# Reshaping a nanobody against a Legionellales UPF0250 protein

The starting design was a 124-residue nanobody (VHH), modelled against the strands and an adjoining loop of its target, UPF0250 protein NCTC12239_01719 from Legionellales. All structures and binding effects described here were computed, and none were measured.

Target sequence: MTKKSIIEFPCDFPVKIIGINSDVFLEEIRIIVNQHFPDFNHDNLTHKLSEKSSYLAITVTVCAINQEMLDSFYQDLTKHPDVKMVL

Starting design: EVQLVESGGGLVQPGGSLRLSCAASGFSFFDLYPIGWVRRAPGKGEELVARILPVFDITSYADSVKGRFTISADISKNTAYLQMNSLRVEDTAVYYCAKGRGFGPSDDPSSYYWGQGTLVTVSS

Structure prediction before any mutation:
């Protein structure tokens, strides 16, 4: 499912981004987050490496004011060649 | 070739517990395939009751089993488990281990490859 159930906006929305753990993957995701949520506090970004370090799971909690904002963010994340899923 | 071999089904009284196991081969739990448990009872539809993304231990449950069932995986053994507690008569079904056809979680049973199934009967 790429869309969530009905959400009351504005809300804090957790997004989990899983992709290939390249040397630049985390930085590239931070750039996308900042493009869509310029006031995002990067201290609210966490990440976890998979066993064997092949994948990185990044969790961000973003403040979305409407569904269009979330949809635009998801679209840009899925365009990234190293992103494998957005939850 | 993908193989999913379920075990641990049986007859149990209401309120009891069972633990199902799924020994998997033909793919790696280090990859991003979801593993889940689908159940089917006569005259009822198919329900994905639990799924896990083993590599990150990311789990999800159907509302009907939340708080009672726990899915887990042992990556080194390529084996998934379903701990079923507080069993009810309506949990009676054949339970199938299932592997996602692609990466990423899905709640649609048809997007999974299913194993042979193991019967769970909850009856007084």
């Amino acid at each position: 499912m790429t869309k969530k159930s009905i959400i009351e906006f504005p809300c804090d929305f957790p997004v989990k981004i899983i992709g290939i753990n390249s040397d630049v993957f985390l930085e590239e995701i931070r750039i996308i987050v900042n493009q869509h949520f310029p006031d995002f506090n990067h201290d609210n970004l966490t990440h976890k490496l998979s066993e064997k370090s092949s994948y990185l799971a990044i969790t961000v909690t973003v403040c979305a004011i409407n569904q269009e904002m979330l949809d635009s963010f998801y679209q840009d994340l899925t365009k990234h060649p190293d992103v494998k899923m957005v939850l | 070739e993908v193989q999913l071999v379920e075990s641990g089904g049986g007859l149990v009284q209401p309120g009891g517990s069972l633990r199902l196991s799924c020994a998997a081969s033909g793919f790696s739990f280090f990859d991003l395939y979801p593993i889940g448990w689908v159940r089917r009872a006569p005259g009822k539809g198919e329900e994905l009751v639990a799924r896990i993304l083993p590599v990150f231990d990311i789990t999800s449950y159907a509302d009907s089993v939340k708080g009672r069932f726990t899915i887990s995986a042992d990556i080194s053994k390529n084996t998934a488990y379903l701990q079923m507690n507080s069993l009810r008569v309506e949990d009676t079904a054949v339970y199938y281990c299932a592997k996602g056809r692609g990466f990423g979680p899905s709640d649609d049973p048809s997007s999974y490859y299913w194993g042979q199934g193991t019967l769970v009967t909850v009856s007084s």

Numbering is sequential along each chain and follows no antibody scheme. In the binder's first binding loop, CDR1, Phe30 lay against target Glu51 and Lys52, Asp31 hydrogen-bonded to target Tyr55, and Leu32 nestled among target Ile18, Tyr55, Lys84 and Met85. In CDR2, Leu53 met target Met85, Phe56 covered a patch including target Ile18 and Tyr55, and Ile58 touched target Lys16. In CDR3, Pro105 rested on target Leu87.

## 1. Phenylalanine 30 to serine, leucine 32 to isoleucine

This pair of swaps ranked lower than the starting design. The model could not place the variant reliably, so its contacts were unknown. Serine removed the ring beside target Glu51 and Lys52, while isoleucine moved a side-chain branch closer to the backbone. Either could have hurt.

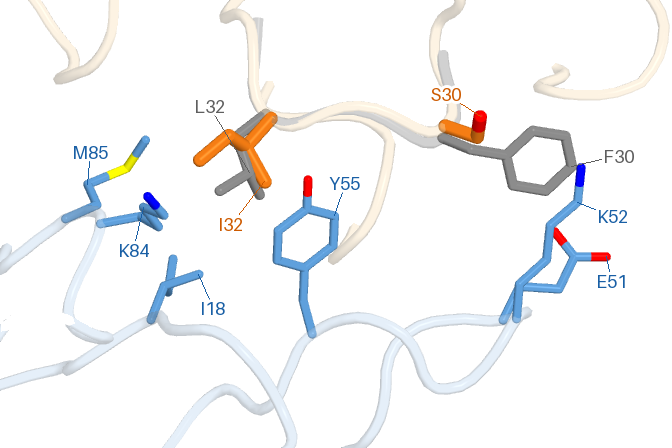
Binder phenylalanine 30 to serine and leucine 32 to isoleucine near target Lys52, Tyr55 and Met85, with old side chains gray, new ones orange and target residues blue. Only one of the repeated predictions is pictured each time, with dashes for its possible hydrogen bonds; some don't hold up in repeat predictions, and the text doesn't count them.

## 2. Phenylalanine 30 to leucine, leucine 32 to glutamate

By the model, this variant was far less likely to bind than the start. No dependable pose emerged. Glutamate put a charge where leucine had met target Ile18 and Met85, plausibly a costly burial despite nearby target Lys84, although the two swaps were not separated.

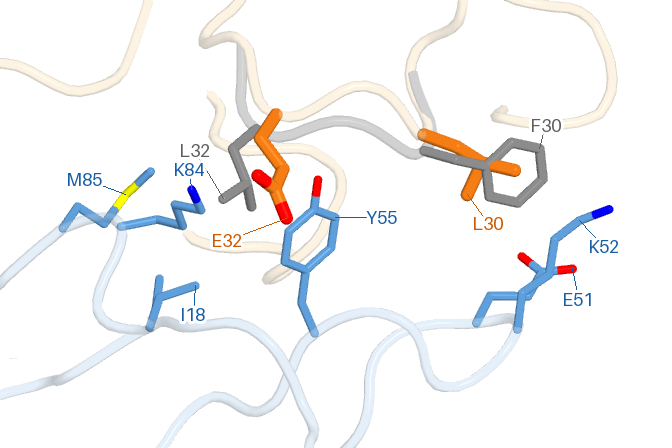
Binder phenylalanine 30 to leucine and leucine 32 to glutamate, overlaid on the earlier pose near target Ile18, Lys52 and Met85.

## 3. Phenylalanine 30 to histidine

Histidine ranked higher, giving a new best design so far. Like phenylalanine, it lay against target Glu51 and Lys52, so the contacts alone did not explain the gain. A ring with polar nitrogens may have suited this charged loop better than a purely hydrocarbon one.

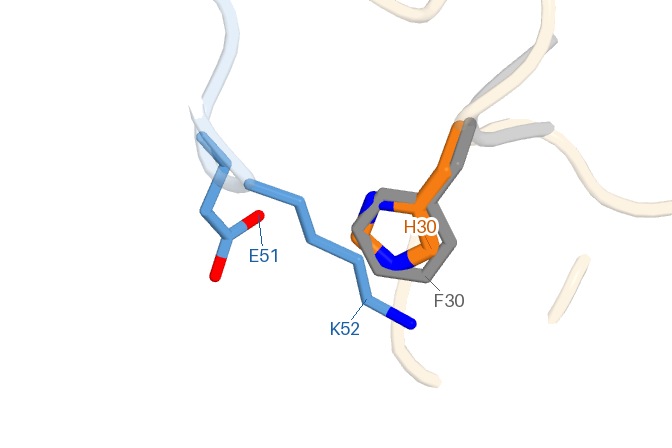
Binder phenylalanine 30 to histidine beside target Glu51 and Lys52.

## 4. Aspartate 31 to asparagine

The swap ranked lower than the best design so far. Asparagine kept the hydrogen bond to target Tyr55 and nearly the same shape, but lacked the negative charge. Aspartate may have been the better acceptor, or better matched to this lysine-rich face of the target.

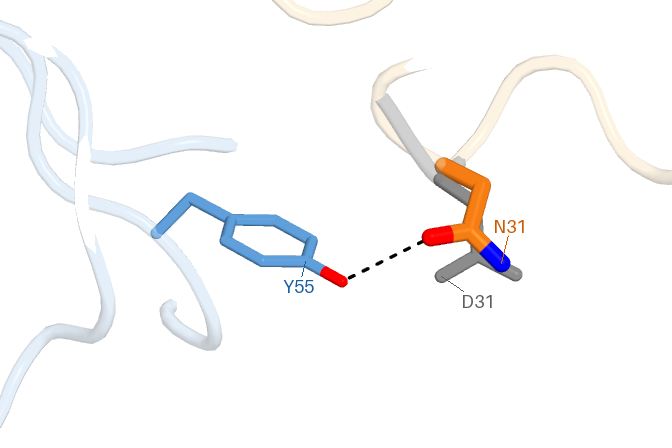
Binder aspartate 31 to asparagine beside target Tyr55.

## 5. Aspartate 31 to glycine

With glycine, the model judged binding less likely. The hydrogen bond to target Tyr55 gave way to a glancing contact, and binder His30 lost touch with target Glu51. Glycine's flexible backbone may have loosened this stretch of CDR1. Asp31 stayed in the binder.

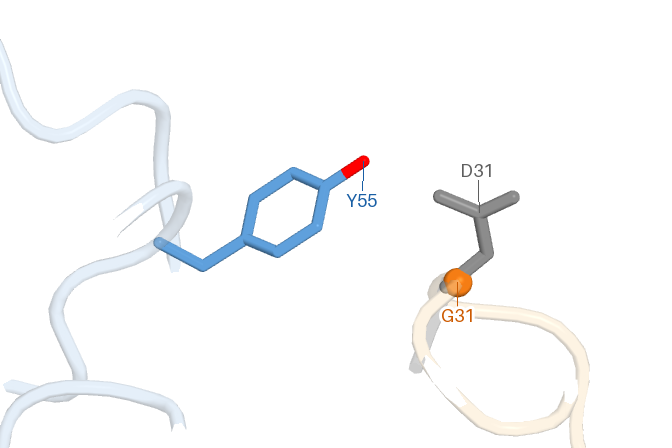
Binder aspartate 31 to glycine next to target Tyr55.

## 6. Leucine 53 to asparagine

This step ranked far lower. Leucine had rested against target Met85, whereas the variant could not be positioned with confidence. Asparagine is similar in size, but its amide needs hydrogen-bond partners, which a largely nonpolar methionine probably could not supply.

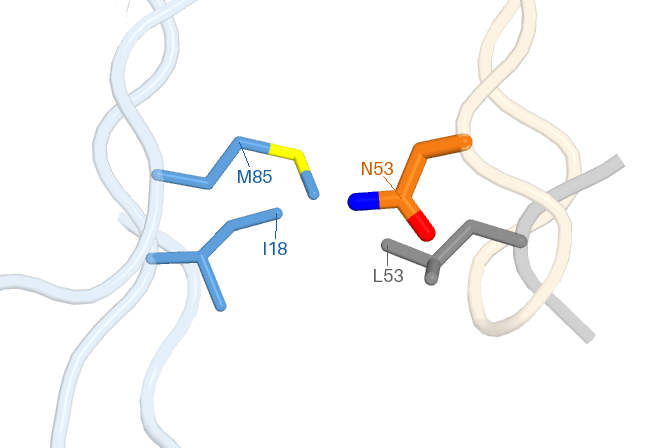
Binder leucine 53 to asparagine near target Ile18 and Met85.

## 7. Leucine 32 to asparagine

Asparagine here made binding far less likely, by the model, and left no trustworthy pose. Leucine had filled the space among target Ile18, Tyr55, Lys84 and Met85. Counting the carbon stem of the lysine, that setting is mostly nonpolar, so an amide probably gained little for shedding its water.

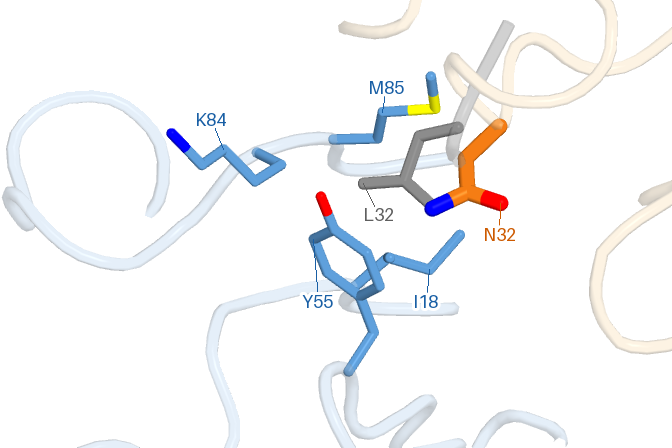
Binder leucine 32 to asparagine among target Ile18, Tyr55, Lys84 and Met85.

## 8. Proline 34 to tryptophan

The tryptophan variant ranked higher and became the best design so far, carrying His30 with it. Proline had made no consistent contact, while the broad indole ring reached target Met85 and Leu87. Binder Pro105 lost its contact with that leucine, but the newly covered nonpolar surface apparently outweighed the loss.

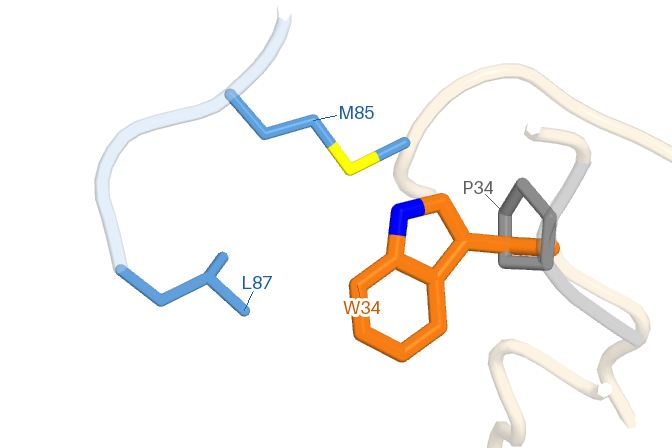
Binder proline 34 to tryptophan beside target Met85 and Leu87.

## 9. Histidine 30 to aspartate, tryptophan 34 to isoleucine

Together these swaps ranked lower. Binder Asp30 formed a salt bridge with target Lys52, replacing histidine's contact with target Glu51 and Lys52. Binder Ile34 still met target Met85 but fell short of Leu87. A new salt bridge thus did not guarantee a better design, though this step could not assign the loss to either swap.

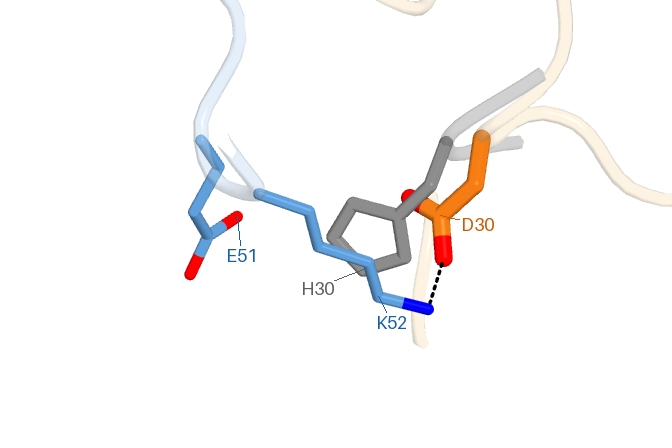
Binder histidine 30 to aspartate beside target Glu51 and Lys52.

## 10. Valine 55 to alanine

The model rated this variant far less likely to bind. Binder Val55 had only grazed target Ser50 and Tyr55, and alanine brushed target Ser50 and Glu51. The larger changes lay elsewhere: binder Trp34 lost target Met85 and Leu87, while binder Phe103 picked up that leucine. Valine may have helped set the binder's seating despite its faint contacts.

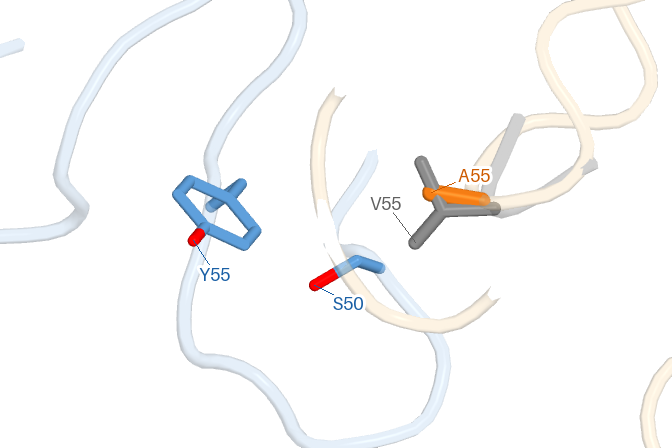
Binder valine 55 to alanine near target Ser50 and Tyr55.

## 11. Tryptophan 34 to isoleucine

On its own, isoleucine ranked lower than tryptophan. It again touched target Met85 without reaching Leu87, suggesting that reach mattered as well as nonpolar character. This swap could have accounted for the drop in step 9, leaving the effect of binder Asp30 unresolved.

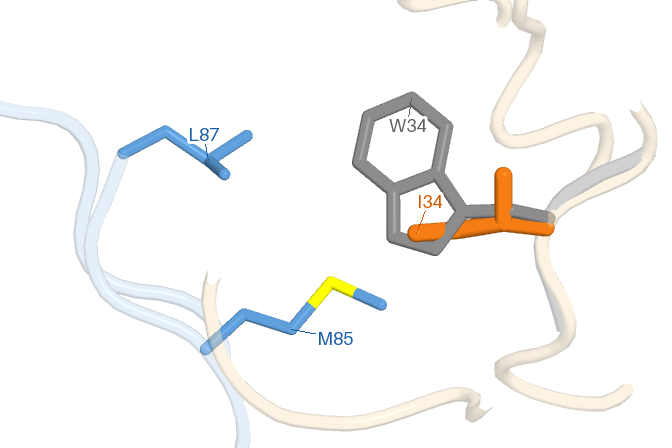
Binder tryptophan 34 to isoleucine beside target Met85 and Leu87.

## 12. Leucine 53 to phenylalanine

Phenylalanine ranked far lower. Where leucine had met target Met85, no reliable arrangement was found for the variant. The ring was nonpolar but perhaps too bulky or rigid. Taken with step 6, this suggested that the position was selective for both shape and chemistry.

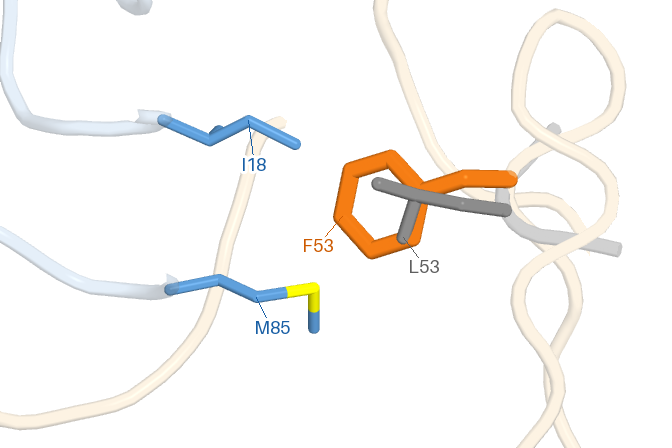
Binder leucine 53 to phenylalanine near target Ile18 and Met85.

## 13. Leucine 32 to isoleucine

By the model, binding became far less likely. Isoleucine kept leucine's partners, target Ile18, Tyr55, Lys84 and Met85. However, binder Trp34 came away from target Met85 and Leu87, and binder Phe103 gained contact with that methionine. Branching next to the backbone may have shifted CDR1 enough to unseat the tryptophan.

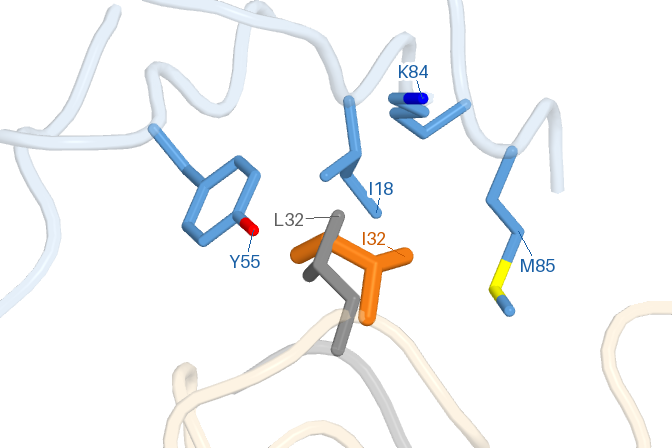
Binder leucine 32 to isoleucine among target Ile18, Tyr55, Lys84 and Met85.

## 14. Valine 55 to alanine, glycine 100 to alanine

This combination ranked higher, and both swaps entered the best design so far. Binder Ala55 skimmed target Ser50, dropping valine's light touch on target Tyr55. Binder position 100, in CDR3, made no lasting target contact before or after. Elsewhere, contacts seen in the starting design were regained: binder Asp31 hydrogen-bonded to target Tyr55, and binder Pro105 met target Leu87.

Because Ala55 alone had ranked far lower on the same background, Ala100 made the difference in this pairing, perhaps by stiffening CDR3. It was never tried alone, so whether it needed Ala55 remained unknown.

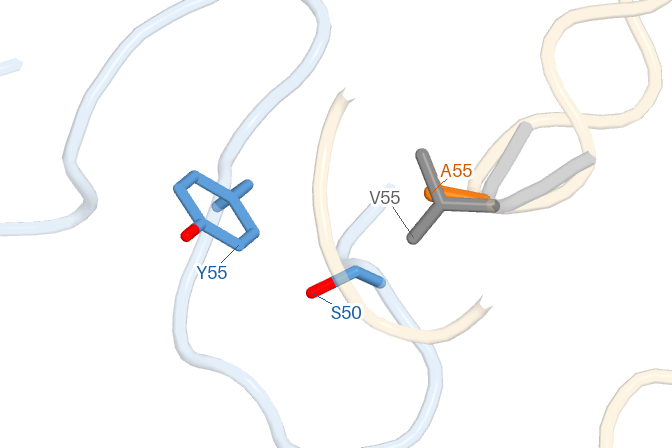
Binder valine 55 to alanine beside target Ser50 and Tyr55.

## 15. Histidine 30 to threonine, leucine 53 to methionine

The pair ranked far lower than the best design so far. Binder Thr30 kept target Lys52 but lost Glu51. Binder Met53 reached target Ile18 as well as Met85, and binder Pro105 also gained target Met85. The added contacts did not translate into a gain. Losing the ring or introducing a more flexible side chain could each have been responsible.

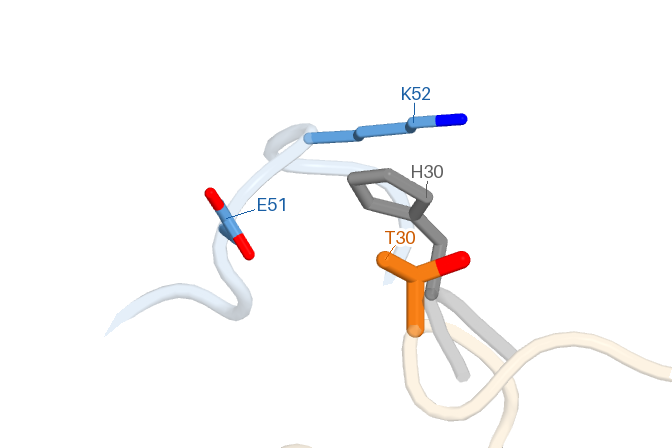
Binder histidine 30 to threonine beside target Glu51 and Lys52.

## 16. Histidine 30 to tryptophan, aspartate 31 to glutamate

These swaps left the design less likely to bind, by the model. Binder Trp30 retained target Glu51 and Lys52, while binder Glu31 kept the hydrogen bond to target Tyr55 and also leaned against that residue. The contacts offered no explanation, although either larger side chain might have strained the loop.

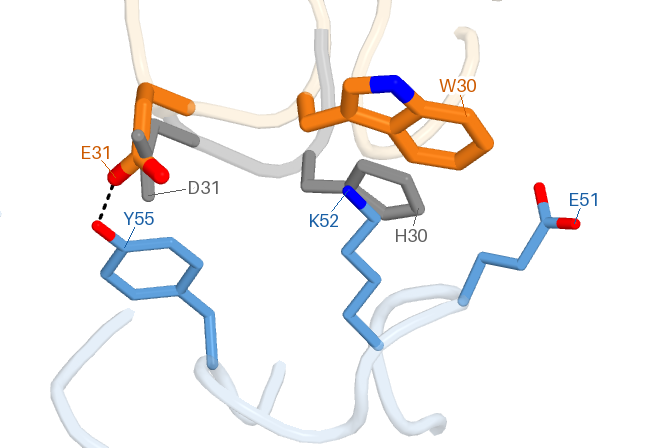
Binder histidine 30 to tryptophan and aspartate 31 to glutamate near target Glu51, Lys52 and Tyr55.

## 17. Phenylalanine 56 to serine

Serine ranked far lower, and the model settled on no convincing pose. The phenyl ring had spread across target Ile18, Lys48, Leu49, Ser50, Tyr55, Leu56 and Ala57. A small polar side chain could hardly cover that strand surface, so the swap probably removed a main anchor.

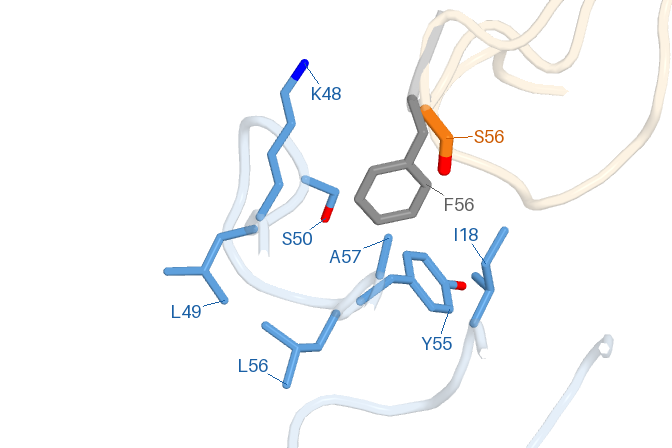
Binder phenylalanine 56 to serine, overlaid on the earlier pose near target Ile18, Lys48, Tyr55 and Ala57.

## The final design

The best design overall came from step 14 and ranked far higher than the start, with moderate confidence in its predicted interface. It carried phenylalanine 30 to histidine, proline 34 to tryptophan, valine 55 to alanine and glycine 100 to alanine.

Final sequence: EVQLVESGGGLVQPGGSLRLSCAASGFSFHDLYWIGWVRRAPGKGEELVARILPAFDITSYADSVKGRFTISADISKNTAYLQMNSLRVEDTAVYYCAKARGFGPSDDPSSYYWGQGTLVTVSS

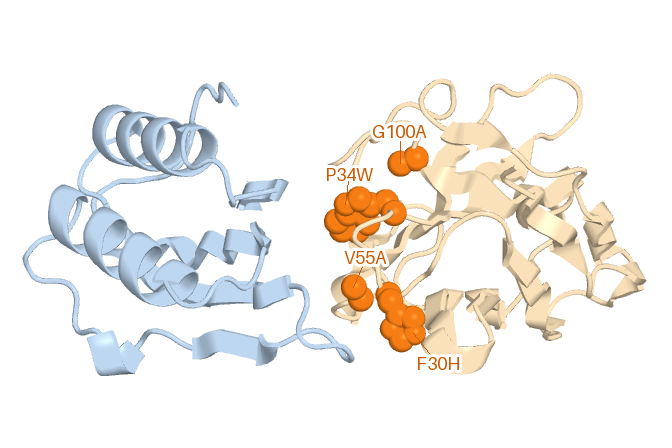
The whole final complex, with the target pale blue, the binder pale orange and side chains that differ from the start as orange spheres.

## What this target wants from a binder

The predictions favored a closely fitted nonpolar core over the target's strands. Binder Phe56 supplied a broad aromatic face, Leu32 fitted among target Ile18, Tyr55, Lys84 and Met85, and Leu53 met target Met85. At binder position 34, they favored a large ring spanning target Met85 and Leu87. Binder Ile58, against target Lys16 and Leu87, and binder Pro105, against target Leu87, completed the interface but were never varied.

For the polar contacts, the model preferred binder His30 beside target Glu51 and Lys52, and the short, charged binder Asp31 hydrogen-bonded to target Tyr55. It favored alanine at binder position 55 only together with alanine at 100.

The predictions argued against polar side chains at binder positions 32, 53 and 56, against removing the charge at 31, and against trading the ring at 34 for isoleucine. Even nonpolar replacements, isoleucine at 32 and phenylalanine at 53, ranked far lower, so leucine's shape appeared to matter at both positions.